Designing a minibinder against a gamma-glutamylcyclotransferase family protein from Aestuariivivens sediminis

Target sequence: MHSTNYLFVYGTLLSDVNNAMSKFLETHSEYVGKGYFPGKLYMVDWYPGAIAIKQGKNKVFGRIYRMSNAQKVLEVLDGYEGIDEGLYKRHIMEVFLESKTVYNCWVYLYNQPITDLEQIQSGDFLNP

Starting binder sequence: SREEALRIVLAIAEIEEQGGSEEFKRVLLEFAEEASGETAEMLERLARLVRPYPGSKAQQRLIRGMSAEQLERVRRAIAEFRRRVAAQ

All structures and outcomes here come from computed predictions, and no affinity was measured.

Step 1. The binder mutation Y53V was predicted to stabilize the complex relative to the starting design. In the loop before the binder's fourth helix, the tyrosine had rested against target V76, whereas the valine met target M21 and Y80. A compact, branched hydrophobic side chain probably fitted this nonpolar patch better than a long aromatic one. The mutant became the baseline.

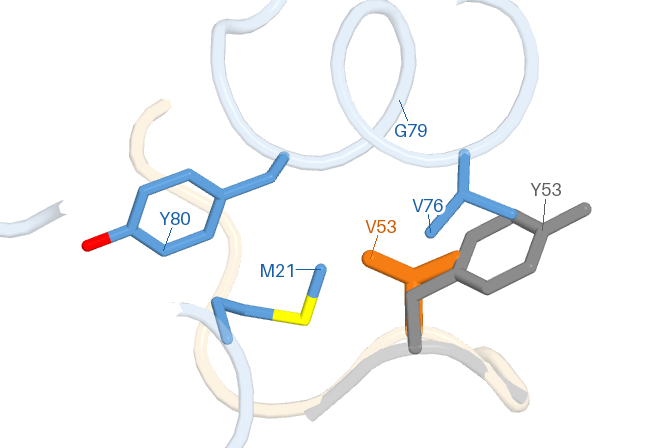
Binder mutation Y53V beside target M21, V76, G79 and Y80, with the old side chain in gray, the new one in orange and target residues in blue. These views use one predicted model apiece and draw its polar contacts as dashes; the discussion ignores those that don't recur across predictions.

Step 2. K57F was predicted to destabilize the complex severely. The lysine, in the fourth helix, had lain against target Y47, Y80, E81 and Y88, forming a salt bridge with E81 and a backbone-to-backbone hydrogen bond with Y80. With phenylalanine, no reliable binding arrangement emerged. A ring might seem suited to tyrosine neighbors, but it could offer E81 no positive charge. The baseline kept K57.

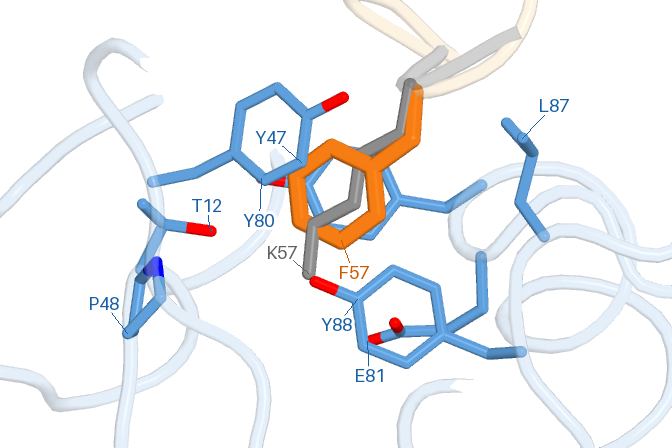
Binder K57F with target residues including Y47, Y80, E81 and Y88.

Step 3. For R64Y, the prediction was a large destabilization. Farther along the same helix, the arginine had contacted target D45 and W46 and paired its charge with D45. The tyrosine mutant could not be placed on the target with confidence, plausibly because that salt bridge helped anchor the helix. It was discarded.

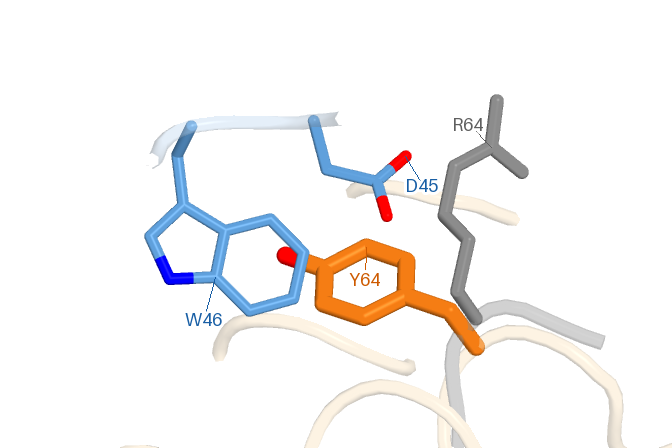
Binder R64Y near target D45 and W46.

Step 4. Together, L6W and K57A were predicted to destabilize the complex greatly, and both were dropped. L6, in the first helix, had leaned on target W46, but the mutant yielded no dependable model of the interface. Alanine lacked both the reach and the charge of K57, which may have been explanation enough, although any harm from the bulky tryptophan could not be separated out.

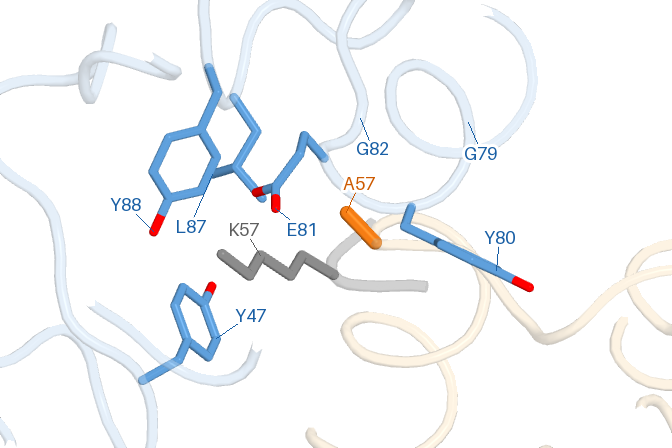
Binder K57A with target residues including Y47, Y80, E81 and Y88.

Step 5. The pair F31E and Q59E was predicted to stabilize the complex. Neither position, in the second and fourth helices respectively, touched the target consistently before or after. Binder V53 gained a contact with target G79, perhaps through a small shift in seating, but the contacts did not really explain the improvement or assign it to either mutation. Both joined Y53V in the baseline.

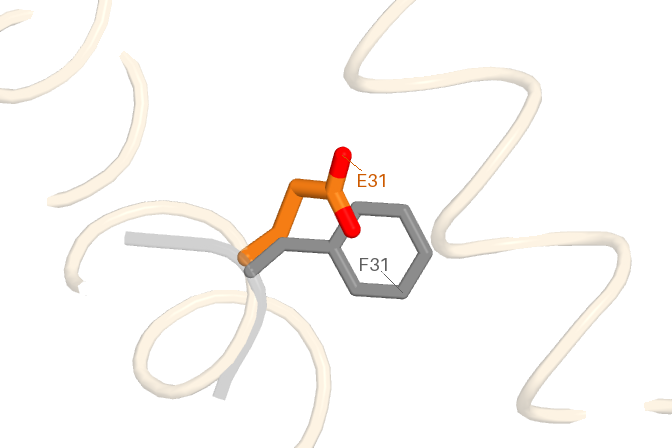
Binder F31E, with no target residue close enough to be drawn.

Step 6. With K57Q, the complex was predicted to be far less stable. The lysine's contacts with the target's tyrosines and E81 gave way to an uncertain placement of the whole binder. Glutamine is fairly long and can donate hydrogen bonds, but it is neutral, so polarity alone was apparently no substitute for a charge. The baseline stood.

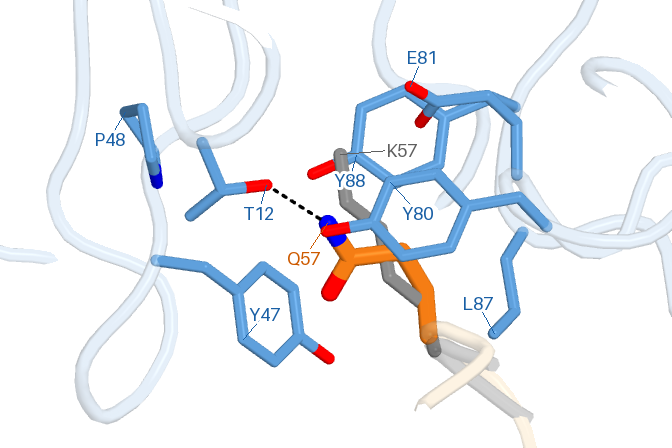
Binder K57Q with target residues including Y47, Y80, E81 and Y88.

Step 7. A58P left the predicted stability essentially unchanged. The alanine had touched target E85, and proline added G82 and L87, while binder V53 lost G79. Proline usually disrupts helices but is often tolerated in the first turn, which may explain its acceptance near the start of the fourth helix. The extra contacts brought no clear gain, and A58 stayed.

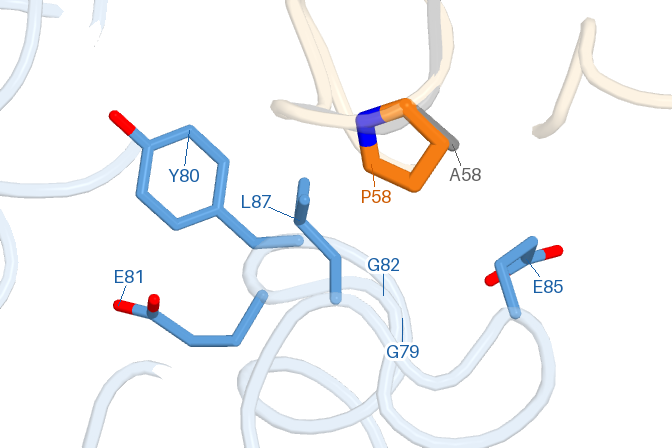
Binder A58P with target residues including G82, E85 and L87.

Step 8. R51T was predicted neither to stabilize nor to destabilize the complex appreciably. This loop arginine had touched target G79 and hydrogen-bonded to its backbone. The shorter threonine made no lasting contact, and binder V53 also left G79. These interactions therefore seemed to contribute little, but with nothing gained the baseline retained R51.

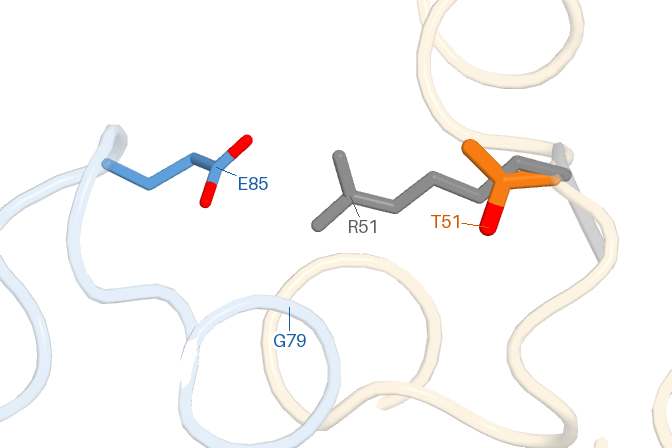
Binder R51T near target G79 and E85.

Step 9. Combining L6I with P54Y was predicted to destabilize the complex strongly. Isoleucine preserved the contact with target W46, while loop position 54 moved from target A20 to M21. Binder V53 lost M21, and binder R2 lost both W46 and its salt bridge with D45. The tyrosine may have displaced V53, or the isoleucine may have shifted the first helix. Neither mutation was isolated, and neither was kept.

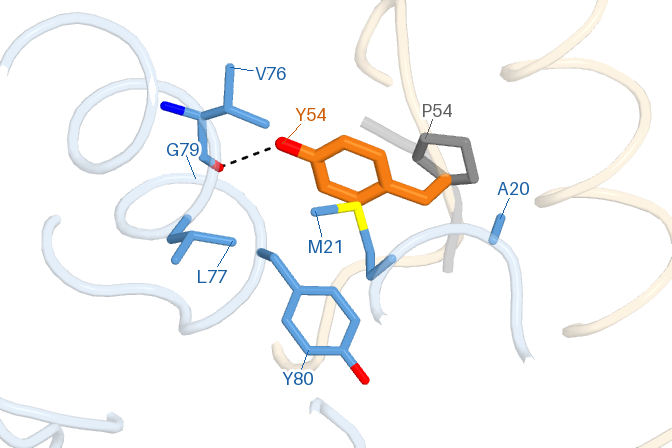
Binder P54Y with target residues including A20, M21 and Y80.

Step 10. A large predicted destabilization followed R2D and R64F. Both arginines had formed salt bridges with target D45 and touched W46. Aspartate made no consistent contact, phenylalanine held only W46, and binder A5 and V9 came away from that tryptophan. Stripping positive charge from around D45 probably loosened this end of the interface, in line with step 3, though each mutation's share was unknown. Both arginines stayed.

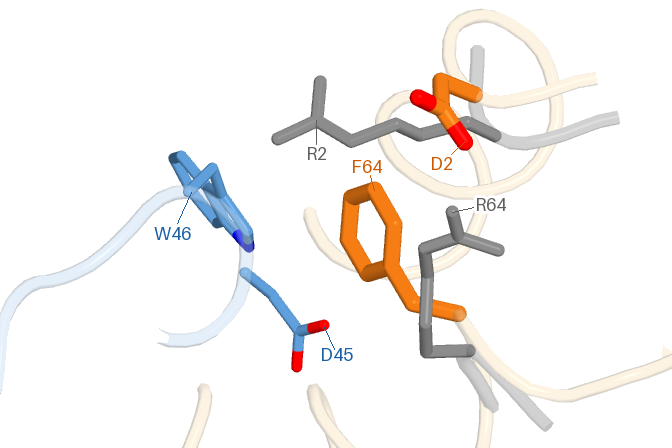
Binder R64F and R2D near target D45 and W46.

Step 11. Q60M was predicted to destabilize the complex. From the fourth helix, methionine touched target W46 and Y47 just as glutamine had. Elsewhere, binder P54 gained M21 and V53 lost G79. The contacts gave no clear cause, although the polar amide may have suited this site better than a nonpolar chain of similar length. The baseline was unchanged.

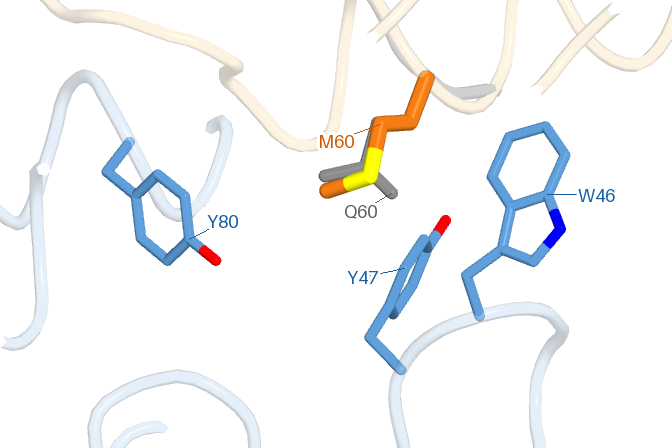
Binder Q60M beside target W46, Y47 and Y80.

Step 12. E17D with A58L was predicted to make the complex much less stable. In the first helix, the shorter aspartate only grazed target A20, which glutamate had contacted. Leucine reached target G82 and L87 as well as E85, but binder L49 lost E85, R2 lost its D45 salt bridge and V53 lost G79. Leucine may have wedged the surfaces apart, though E17D could also have been responsible. The pair was set aside.

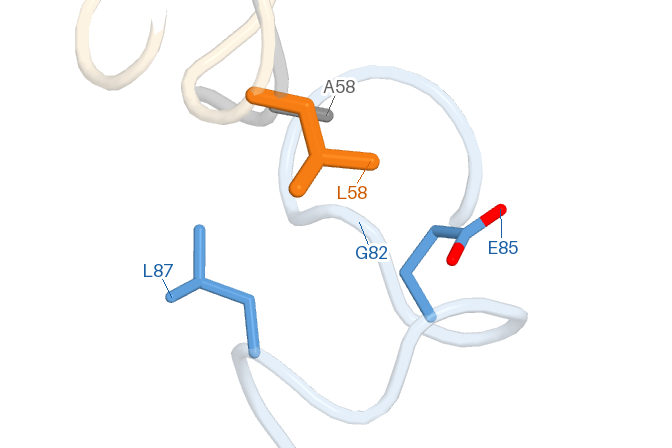
Binder A58L near target G82, E85 and L87.

Step 13. G55S was predicted to destabilize the complex markedly and was not retained. Both residues only brushed target Y80. Binder R2 gained a hydrogen bond to the backbone of target D45, and V53 lost G79, which hardly accounted for so large an effect. Glycine permits backbone angles that other residues disfavor, and this loop may have needed them.

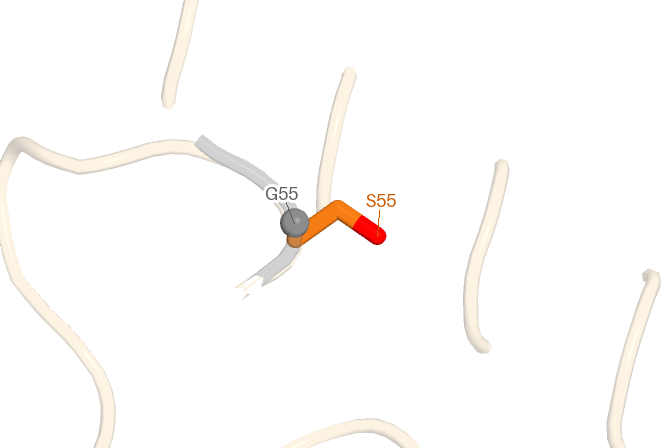
Binder G55S, with no target residue near enough to be shown.

Step 14. The prediction for L6E was a sharp drop in stability. Glutamate still lay against target W46, but the salt bridge from binder R2 to D45 disappeared, as did the V53 contact with G79. A carboxylate was probably a poor cover for the tryptophan ring and an unwelcome charge near acidic D45. Leucine remained.

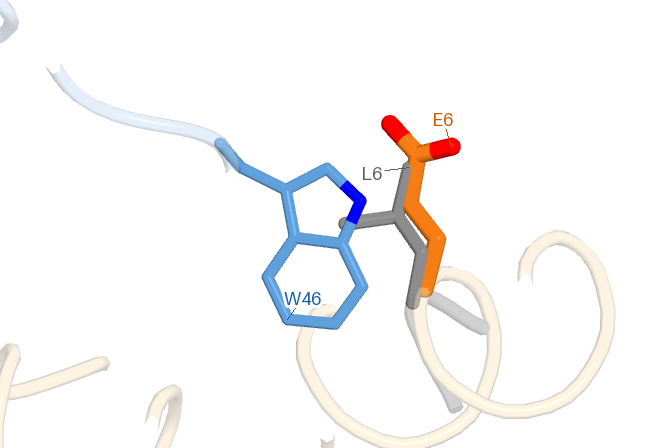
Binder L6E beside target W46.

Step 15. R2Q and V53E together were predicted to destabilize the complex heavily. Glutamine lost the salt bridge with target D45 and scarcely reached W46. Glutamate exchanged target M21, G79 and Y80 for V76, the partner of the original tyrosine. A new backbone hydrogen bond between binder K57 and target Y47 did not compensate. Either the missing charge or the abandoned nonpolar patch could have been costly, and both mutations were dropped.

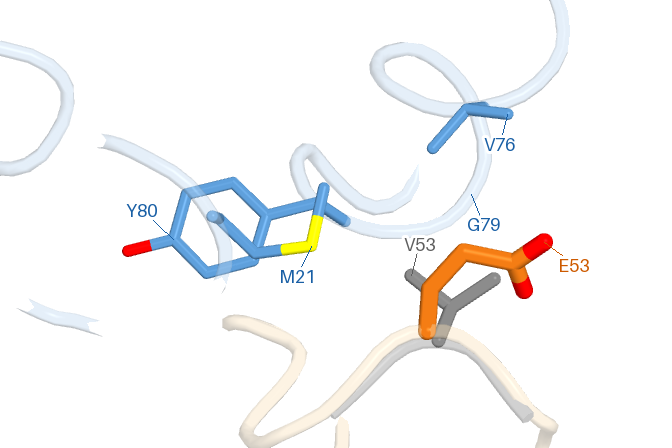
Binder V53E with target M21, V76, G79 and Y80.

Step 16. K57N was predicted to destabilize the complex greatly. Asparagine, short and neutral, left the binder without a trustworthy position on the target, as phenylalanine, alanine and glutamine had. This site appeared to need a long chain to lie among the target's tyrosines and a positive tip to meet E81. The baseline kept its lysine.

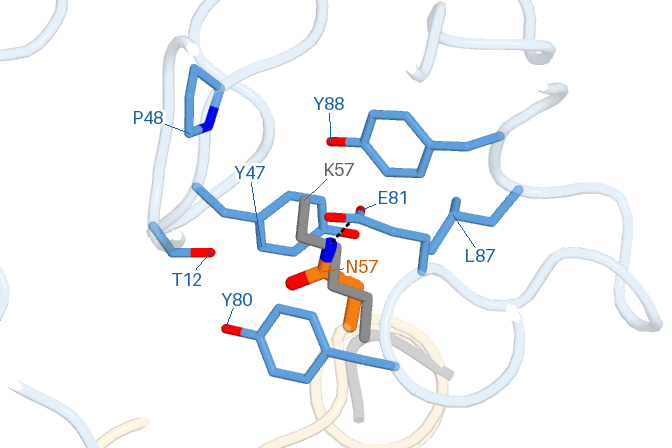
Binder K57N with target residues including Y47, Y80, E81 and Y88.

Step 17. With Q60N, the predicted destabilization was large. Asparagine, one methylene shorter than glutamine, held target W46 but lost Y47. Binder R2 also let go of D45 and W46, and V53 of G79. Methionine had kept the reach and cost less, which suggested that length mattered here even more than the amide. Q60 stayed.

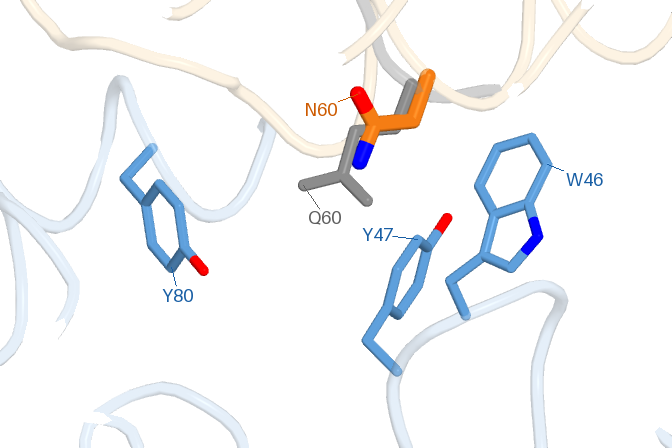
Binder Q60N beside target W46, Y47 and Y80.

The best design overall was the baseline from step 5, carrying Y53V, F31E and Q59E. Its interface was modelled with confidence, and its complex was predicted to be far more stable than the starting one.

Final binder sequence: SREEALRIVLAIAEIEEQGGSEEFKRVLLEEAEEASGETAEMLERLARLVRPVPGSKAEQRLIRGMSAEQLERVRRAIAEFRRRVAAQ

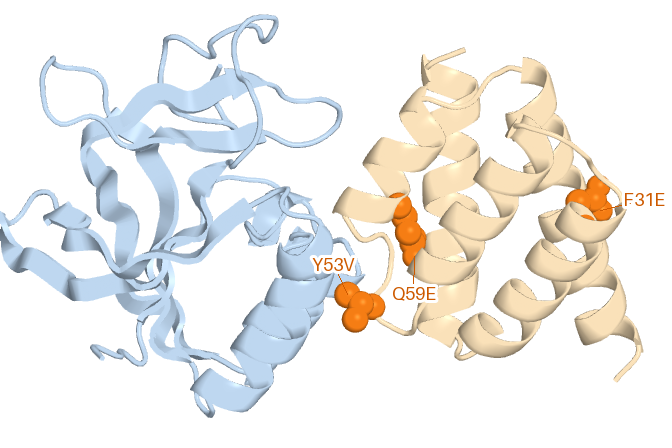
The whole final complex, with the target in pale blue, the binder in pale orange and the side chains that differ from the start as orange spheres.

For this target, the predictions favored positive charge at two acidic sites. Binder K57 paired with target E81 among Y47, Y80 and Y88, while binder R2 and R64 paired with D45, the evidence being more direct for R64. Target W46 was best served by nonpolar cover from binder A5, L6 and V9, with the full length of Q60 spanning W46 and Y47. In the binder's loop, the predictions favored a compact hydrophobic residue at 53, against target M21 and Y80, and glycine at 55. The glutamates at 31 and 59 helped as a pair, for unclear reasons.

Binder position 51 tolerated threonine and 58 tolerated proline, without benefit. The predictions argued against neutral replacements at 57, aromatic rings at 64, an acid at 6, and a shorter or nonpolar side chain at 60. Tyrosine at 54, leucine at 58 and glutamate at 53 also appeared in disfavored designs, though only alongside other mutations.